# Designing an antibody Fv against a DUF3024 protein

The target is a DUF3024 domain-containing protein from Actinomadura.

Target sequence: MGMRFGGHADTAERPAPSNERRVHLDALRDAVQARQELACGMVERRGVTWVSVVGVGGTRRLVEVGCDYGRSTWWFTWSDGRPIVPARDVHRAVDVLIRELAGT

Starting Fv, numbered sequentially along each chain: VH: EVQLVQSGAEVKKPGASVKVSCKASGYTLTDYDMHWVRQAPGQGLEWIGGIDIENVIRIYRRKFQGRVTMTADTSTSTVYMELSSLRSEDTAVYYCARETPYGDFYWGQGTLVTVSS VL: DVQVTQSPSSLSASVGDRVTITCRSSQSLLDDDGKNGLSWYLHKPGKAPQLLIYEASNRASGVPDRFSGSGSGTDFTLTISSLQPEDFATYYCMQSHYTPATFGQGTKVEIK

In silico complex, binder last:
């Protein structure tokens, strides 16, 4: 599911620096690590950082969570690019990951 | 031929830390998960934790959470387990073990760690 | 954690005896592909554990025909049809279907 942006010719908004993406993913990793239902790691694929996440106690289903800028803020994303929640909402992201991965 | 060669025996005092290495050869380190298992004298086998090296995911048994760290160095094809705040009950033989796609383990030769005053 | 419990904890036997060791899991180890995440190991002091059986019933390469595994779900059995001098050891089952992997407490097979 794509994100919608404002007009191309007249935006005052600039993309955030690339290191901010990593800051958001670090925060997600730390929040996931506080939960017994999940385990995670930081991975780099073709120069791009992801948080790999699995559910503890279930199958070995793995998701890779990214972070993309859009609509004037950063979003955590699924591996296919679909937005999950705004990156400031780290606890909501963790709740979604638990629902997706716990018990599978 | 697959081989897991572990570092040599260690003697430590209570409160110290130990770091055991496991050098893998005959396969690509990131292809299979690595586990650490120990056996204290007169006891059975006890799983400590594991590392999914490709995805950089570490899972530790709860009793070891906070005292154990597992890392991998793909450039040297070596996995490490560090156990801190050692107690006498941590005296054991420590094994690295590679998980196969069938769920069984291929074992290293073991490393004796002795914790004594 | 999924518990696996072996029976008996020890036994005494003579060369040539048939030996049966059981392993019971607190939860089913059967996956969606019909495979059981249960393996059996032989362990002697000073040596690494040796794989005997994987996926409940498959004999590992180089393991003699006298070793066989059976069972599915929660109840599993290792059978040694005719015990040999080299088989006096401690035997472990291990489940790997759930995280973390867990071991039975072991069965020590001693010479009578």
């Amino acid at each position: 599911m794509g994100m919608r942006f404002g007009g191309h010719a007249d935006t005052a908004e600039r993309p955030a620096p690339s290191n901010e993406r990593r800051v958001h993913l670090d925060a997600l990793r730390d929040a996931v690590q506080a939960r017994q239902e999940l385990a995670c790691g930081m991975v780099e694929r073709r120069g791009v950082t992801w948080v790999s996440v699995v559910g503890v106690g279930g199958t070995r289903r793995l998701v890779e969570v990214g972070c993309d800028y859009g609509r004037s803020t950063w979003w955590f994303t699924w591996s296919d690019g679909r937005p999950i929640v705004p990156a400031r909402d780290v606890h909501r992201a963790v709740d979604v990951l638990i629902r997706e991965l716990a018990g599978t | 031929e697959v081989q897991l060669v572990q570092s040599g025996a260690e003697v430590k005092k209570p409160g110290a830390s130990v770091k055991v290495s496991c050098k893998a050869s005959g396969y690509t380190l990131t292809d299979y998960d690595m586990h650490w298992v120990r056996q204290a004298p007169g006891q059975g086998l006890e799983w400590i934790g594991g590392i999914d090296i490709e995805n950089v995911i570490r899972i530790y048994r709860r009793k070891f959470q906070g005292r154990v760290t597992m890392t991998a160095d793909t450039s040297t094809s070596t996995v490490y387990m560090e156990l801190s705040s050692l107690r006498s009950e941590d005296t054991a033989v420590y094994y690295c073990a590679r998980e196969t796609p069938y769920g069984d383990f291929y074992w290293g030769q073991g490393t004796l760690v002795t914790v004594s005053s | 954690d999924v518990q696996v419990t072996q029976s008996p904890s020890s036994l005494s036997a003579s060369v040539g005896d048939r030996v049966t060791i059981t392993c019971r899991s607190s939860q089913s180890l059967l996956d969606d592909d019909g495979k059981n995440g249960l393996s059996w190991y032989l362990h002697k002091p000073g040596k690494a554990p040796q794989l005997l059986i994987y996926e409940a019933s498959n004999r590992a390469s180089g393991v003699p025909d006298r070793f066989s595994g059976s069972g599915s779900g929660t109840d599993f059995t290792l059978t040694i049809s005719s015990l040999q001098p080299e088989d006096f050891a401690t035997y472990y089952c291990m489940q790997s279907h759930y995280t973390p992997a867990t071991f039975g407490q072991g069965t020590k097979v001693e010479i009578k």

All structures and binding outcomes here are computed predictions, with no experiments behind them.

## The VL CDR-L3 loop

Is VL Y98L likely to hurt the interaction with the target? Yes, it is predicted to. Neither the aromatic tyrosine nor the smaller leucine yields a reliably placed complex, so contacts cannot explain the difference. The starting design remains the template, the best design so far and the basis of the next mutant.

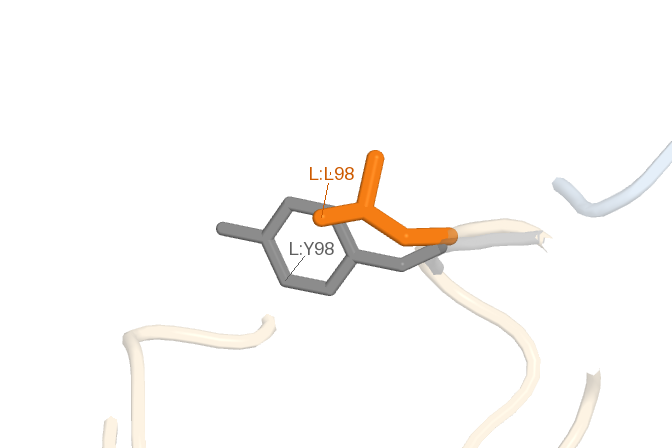
VL Y98L, with the old binder laid onto the new pose, the old side chain gray and the new one orange; target residues, otherwise blue, are too distant to appear. These views use one predicted model apiece and draw its polar contacts as dashes; the description keeps to bonds found in a majority of the models.

Is binding stronger or weaker with VL P100L? Far stronger, the prediction says. The Fv now takes a well-defined position, with VL Leu100 against target Val56 and Gly57. Leucine probably supplies a hydrophobic contact for this target loop, and removing proline may also free the CDR backbone. This mutant becomes the template.

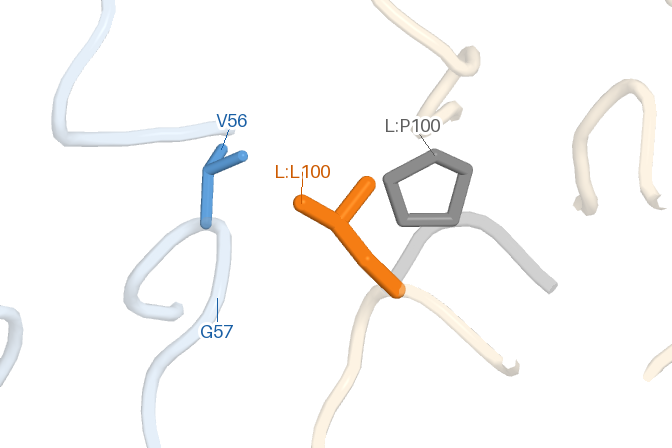
VL P100L beside target Val56 and Gly57.

## CDR-H2 and CDR-L3 side by side

Does VH E54D + VL T99E leave binding intact? No, predicted binding is severely impaired. In the template, VH Glu54 forms a salt bridge with target Arg45, while VL Thr99 hydrogen-bonds to the target backbone at Gly55, Gly57 and Gly58. The mutant cannot be placed reliably and is dropped; either mutation could be responsible.

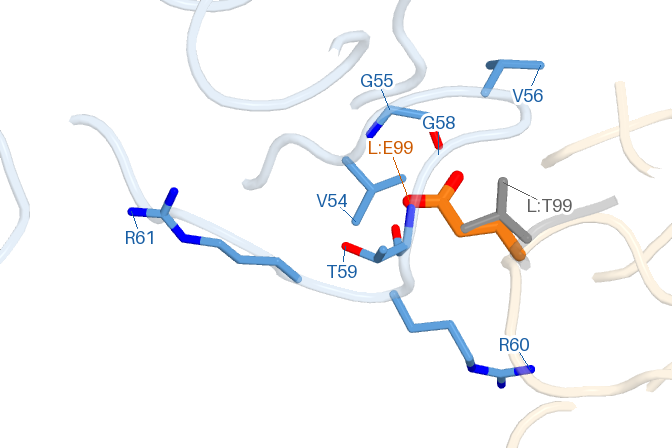
VL T99E laid onto the template's pose, near target Gly55, Gly58 and Arg60.

What does VH I57M + VL L100Y do to binding? It greatly weakens predicted binding. VH Ile57 had rested on target Ala39, Cys40, Ser52 and Val54, and VL Leu100 on target Val56 and Gly57; now no dependable complex emerges. Flexible methionine or bulky tyrosine may fit less well than the branched originals, but their effects cannot be separated. The template stays.

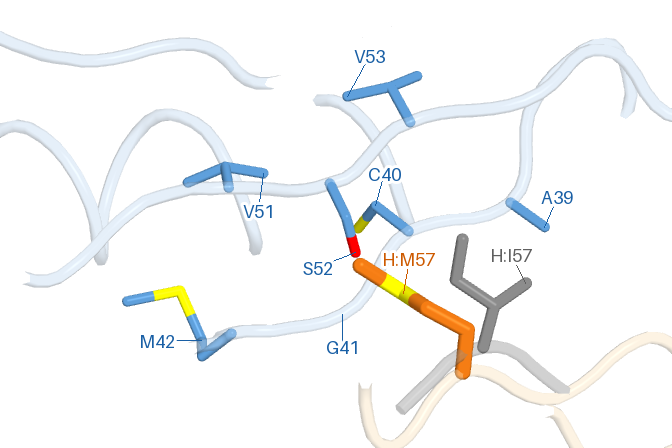
VH I57M laid onto the template's pose, near target Ala39, Cys40 and Ser52.

Would VL A101F bind the target any differently from the template? Yes, it is expected to bind more strongly. Alanine at this CDR-L3 position makes no consistent contact, whereas phenylalanine reaches target Arg60. An aromatic ring can lie favorably against arginine's flat, positively charged end, which may explain the gain. The mutation is carried forward.

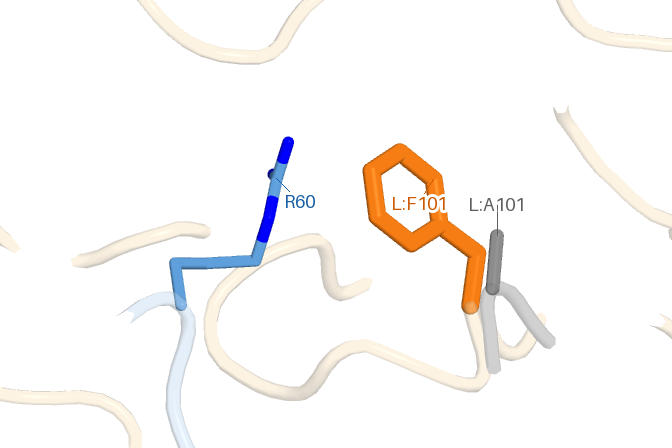
VL A101F beside target Arg60.

Is VH N55I a gain, a loss or neutral for binding? Neutral, as modelled. Asparagine hydrogen-bonds to target Arg45 and touches Ser52 and Leu62; isoleucine instead meets target Val43 and makes a backbone hydrogen bond with Met42. VL Thr99 gains a hydrogen bond to target Gly58, but VH Glu54 loses its salt bridge. These changes seem to cancel, and the template stands.

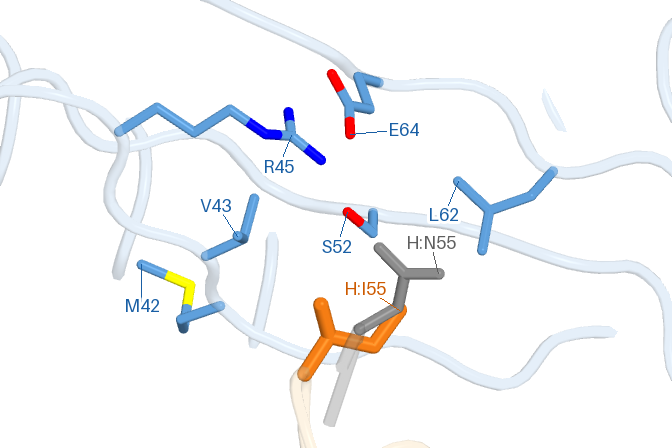
VH N55I among target Met42, Val43, Arg45, Ser52 and Leu62.

Could you say whether VL F101R is likely to hurt the interaction? Yes, the predicted damage is large. The phenylalanine that lay against target Arg60 is gone, and the complex becomes uncertain. A positive side chain here plausibly repels that arginine, a problem neither alanine nor phenylalanine poses. VL Phe101 stays.

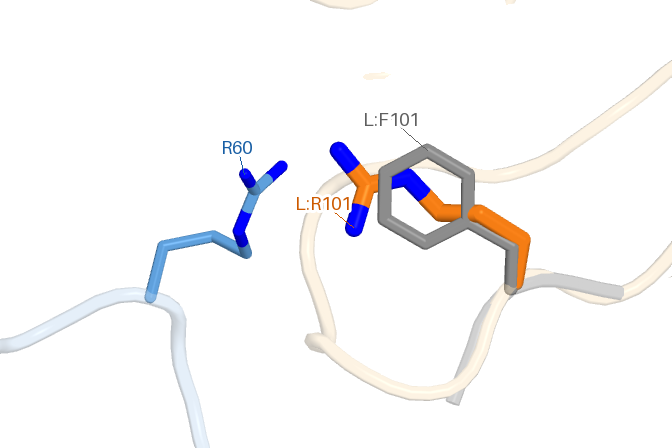
VL F101R laid onto the template's pose, beside target Arg60.

Which word fits binding with VL T99E alone, stronger or weaker? Weaker, by a wide predicted margin. Threonine hydrogen-bonds to the target's glycine-rich loop and leans on Arg60; with glutamate, no convincing arrangement is found. Despite the nearby positive charge, a longer side chain with no hydroxyl to donate a hydrogen bond seems a poor fit. This discarded mutation could account for the earlier paired loss, leaving the effect of VH E54D unknown.

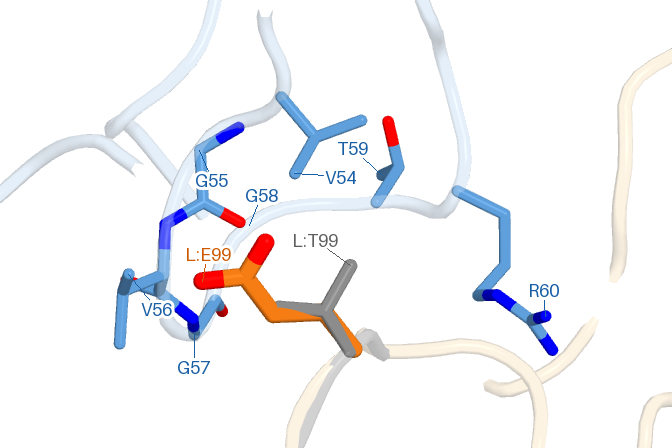
VL T99E laid onto the template's pose, along target Val54 through Arg60.

## CDR-H2 and the target's strands

Does VH I57L + VH I59L leave binding intact? Yes, predicted binding is essentially untouched. VH position 57 keeps target Cys40 and Val54 but gives up Ala39 and Ser52, while VH position 59 adds target Val56 to Ala39 and Val54. Nearby, VH Val56 gains target Gly41 and VH Asn55 loses target Ser52. This surface apparently accepts either branched hydrophobic side chain. The template keeps its isoleucines.

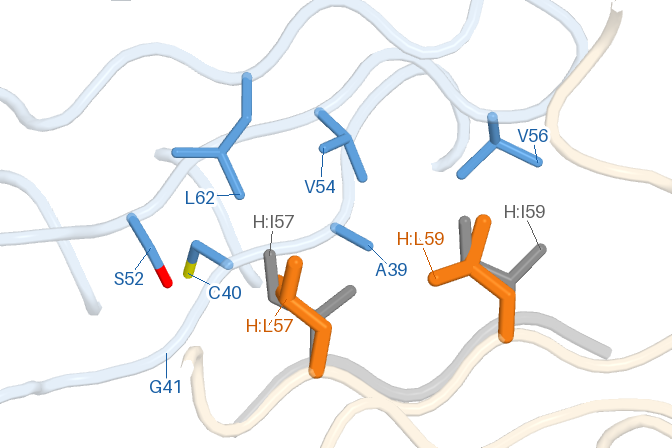
VH I57L + VH I59L near target Ala39, Cys40, Val54 and Val56.

What does VH N55H + VH V56N do to binding? It strengthens computed binding. VH His55 gives up the hydrogen bond to target Arg45 but lies against Val43 as well as Ser52 and Leu62. VH position 56 only grazes target Cys40 through Met42, before and after, and VL Tyr98 gains contact with target Gly57. The ring's broader packing may help, though neither mutation can be credited alone. Both join the template.

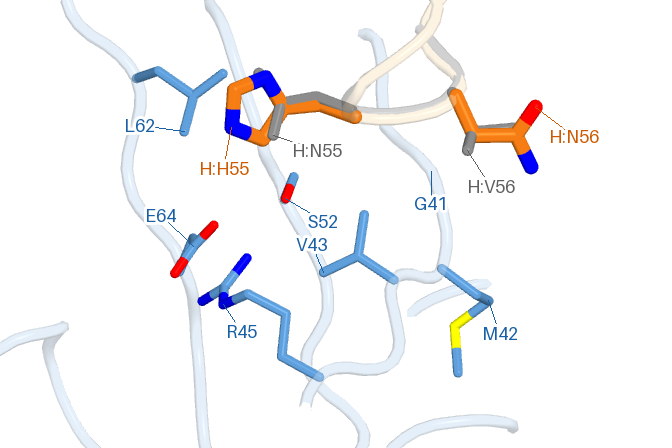
VH N55H + VH V56N near target Gly41, Met42, Val43, Ser52 and Leu62.

## Across the target's loop and strands

Would VL T99L bind any differently from the template? Yes, far more weakly in the prediction. Leucine keeps the backbone hydrogen bond with target Gly58 and touches Val54, Thr59 and Arg60, but loses threonine's bonds to Gly55 and Gly57. Contacts from VH Ile59, VL Tyr98 and VL Phe101 to target Ala39, Gly57 and Arg60, respectively, also disappear. Threonine stays; its hydroxyl seems to align the surrounding interface.

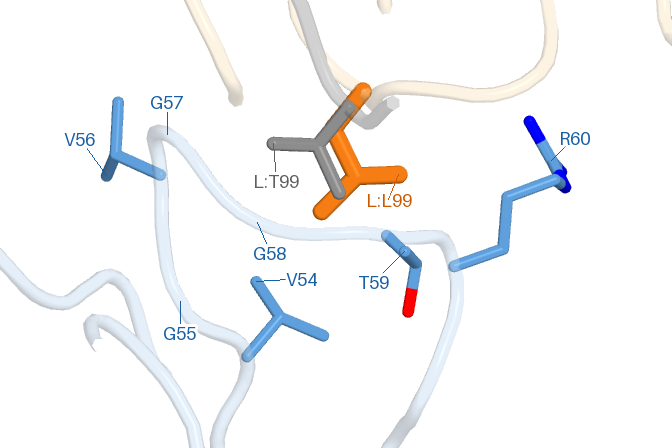
VL T99L along target Val54 through Arg60.

Would you call VH I59R a gain, a loss or neutral? A large predicted loss. Isoleucine's contact with target Ala39 gives way to an arginine close to target Arg45. The Fv shifts, and VL Tyr98 leaves target Gly57. Charge repulsion and lost hydrophobic packing are both plausible causes, and the mutant is set aside.

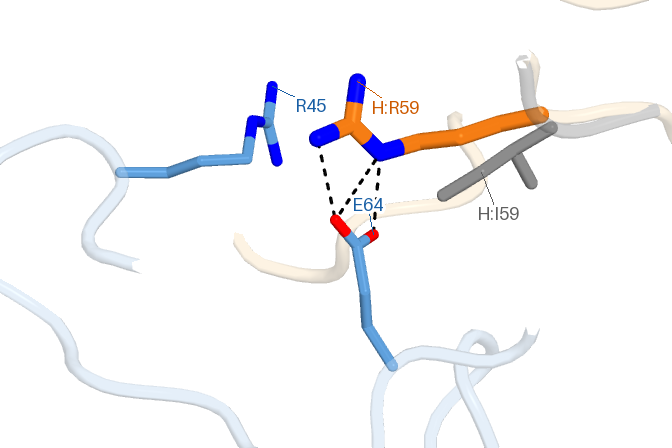
VH I59R near target Arg45 and Glu64, with the old binder laid onto the new pose.

Is VH H55Q likely to hurt the interaction? Yes, it is expected to hurt badly. Glutamine merely brushes target Arg45, abandoning histidine's contacts with Val43, Ser52 and Leu62. The Fv moves, and VL Tyr98 again loses target Gly57. Since asparagine and isoleucine were accommodated earlier, glutamine's longer, flexible, polar chain may be the difficulty. Histidine is retained.

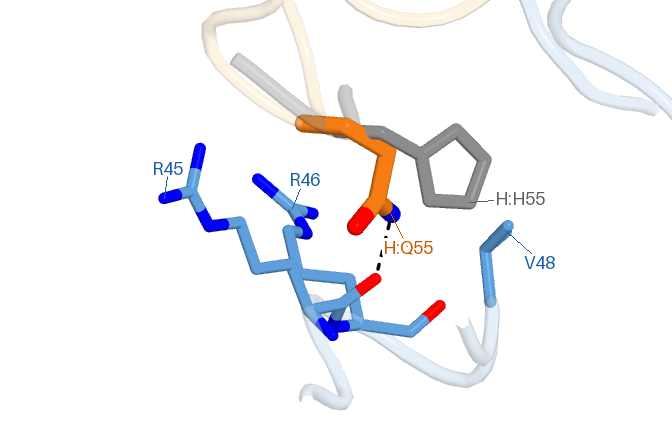
VH H55Q near target Arg45, Arg46 and Val48, with the old binder laid onto the new pose.

## The edge of CDR-L3

Is binding stronger or weaker with VL H97I? Neither; it is modelled as about equal. Histidine only skims target Gly58, Thr59 and Arg60, while isoleucine makes a backbone hydrogen bond with Arg60. The backbone of VH His55 gains a bond to target Ser52, but VL Tyr98 loses target Gly57. The exchange looks even, and the template is unchanged.

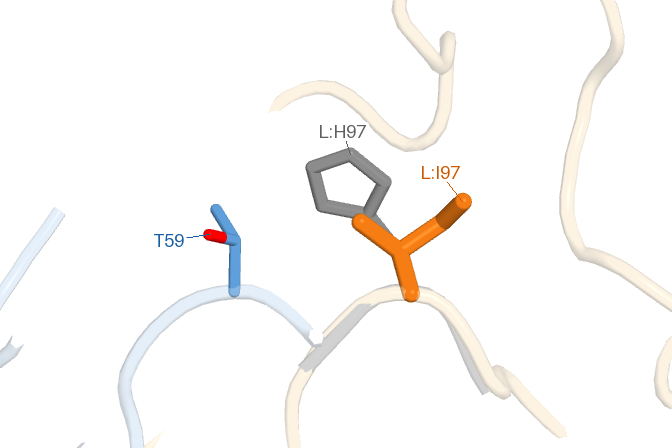
VL H97I beside target Thr59.

Does VL H97N leave binding intact? Yes, predicted binding hardly changes. Asparagine skims the same target residues as histidine, and VH His55 and VL Tyr98 change just as in the previous mutant. Such different side chains faring alike suggests a tolerant position. The template keeps histidine.

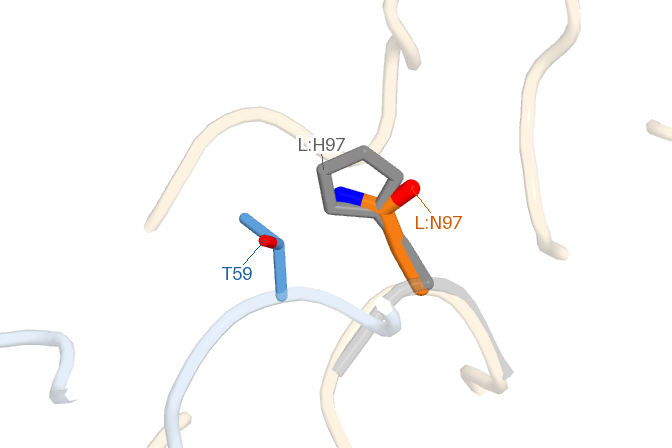
VL H97N beside target Thr59.

## CDR-H2 and its neighbors

What does VH H55W + VL T99H do to binding? It sharply weakens predicted binding. The Fv sits differently: VH Trp55 makes no lasting contact in place of histidine's packing, and VL His99 leaves the glycine-rich loop for target Trp50, Glu64 and Ser79, hydrogen-bonding to the latter two. Either larger side chain could disrupt the original fit, and the new contacts apparently do not compensate. Neither mutation is kept.

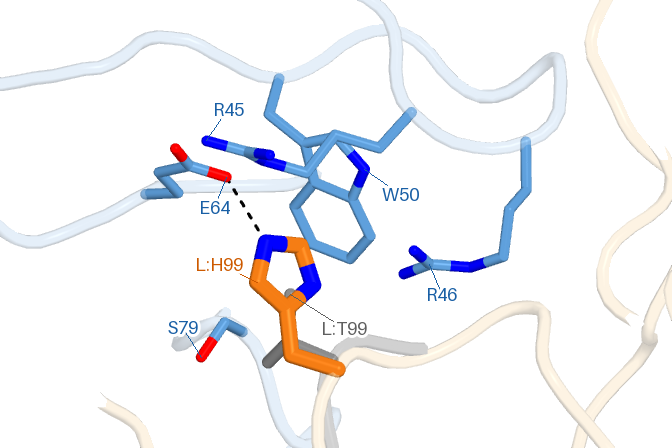
VL T99H near target Trp50, Glu64 and Ser79, with the old binder laid onto the new pose.

Would VH E54F bind any differently from the template? No, essentially no differently by prediction. In this template, VH Glu54 only brushes target Val43, so there is no salt bridge to sacrifice. Phenylalanine settles against target Arg45 and VH Ile59 picks up target Val54, yet these contacts bring no clear benefit. The mutation is not adopted.

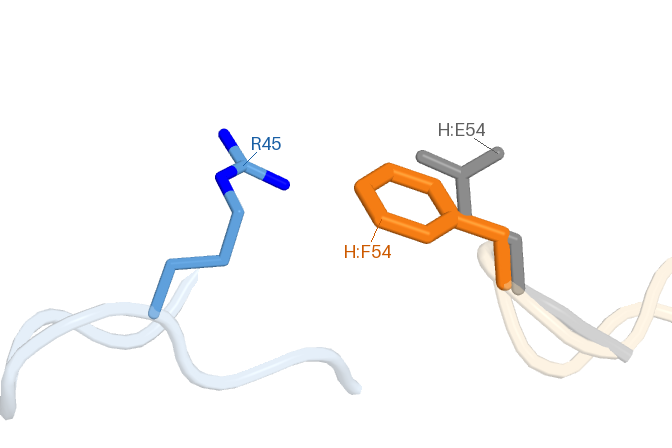
VH E54F beside target Arg45.

## The whole interface

The best design carries VH N55H + VH V56N + VL P100L + VL A101F. It is predicted to bind far better than the starting Fv, with a confidently modelled interface.

Final Fv: VH: EVQLVQSGAEVKKPGASVKVSCKASGYTLTDYDMHWVRQAPGQGLEWIGGIDIEHNIRIYRRKFQGRVTMTADTSTSTVYMELSSLRSEDTAVYYCARETPYGDFYWGQGTLVTVSS VL: DVQVTQSPSSLSASVGDRVTITCRSSQSLLDDDGKNGLSWYLHKPGKAPQLLIYEASNRASGVPDRFSGSGSGTDFTLTISSLQPEDFATYYCMQSHYTLFTFGQGTKVEIK

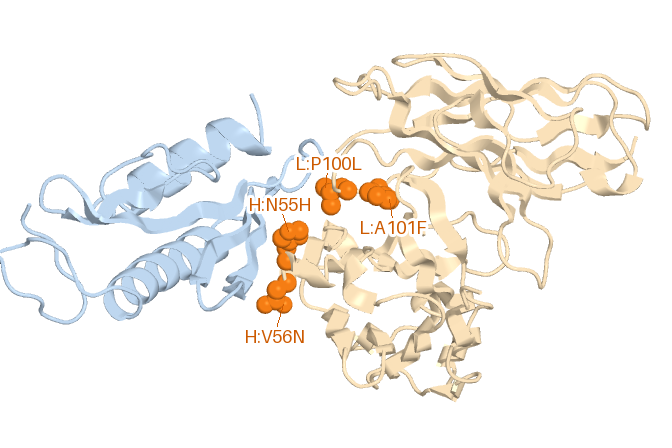
The final complex, with the target pale blue, the binder pale orange and side chains that differ from the start as orange spheres.

The predictions favor a binder that holds the target's Val56–Arg60 loop with CDR-L3. VL position 99 wants threonine, small and able to hydrogen-bond to the backbone, flanked by aromatic VL Tyr98 and hydrophobic VL Leu100. Target Arg60 suits aromatic and acidic partners: VL Phe101 lies against it, while VH Asp33 and VH Glu99 form salt bridges and the VL Ser96 backbone adds a hydrogen bond, though these last three are untested by mutation.

On the target's strands, the predictions favor a compact residue that packs well at VH position 55, with histidine alongside VH Asn56 faring best, and branched hydrophobic residues at VH positions 57 and 59. VL position 97 and VH position 54 appear to leave room for variation. Avoid positive charge at VL 101 or VH 59, glutamine at VH 55, proline at VL 100, and larger replacements for VL Thr99.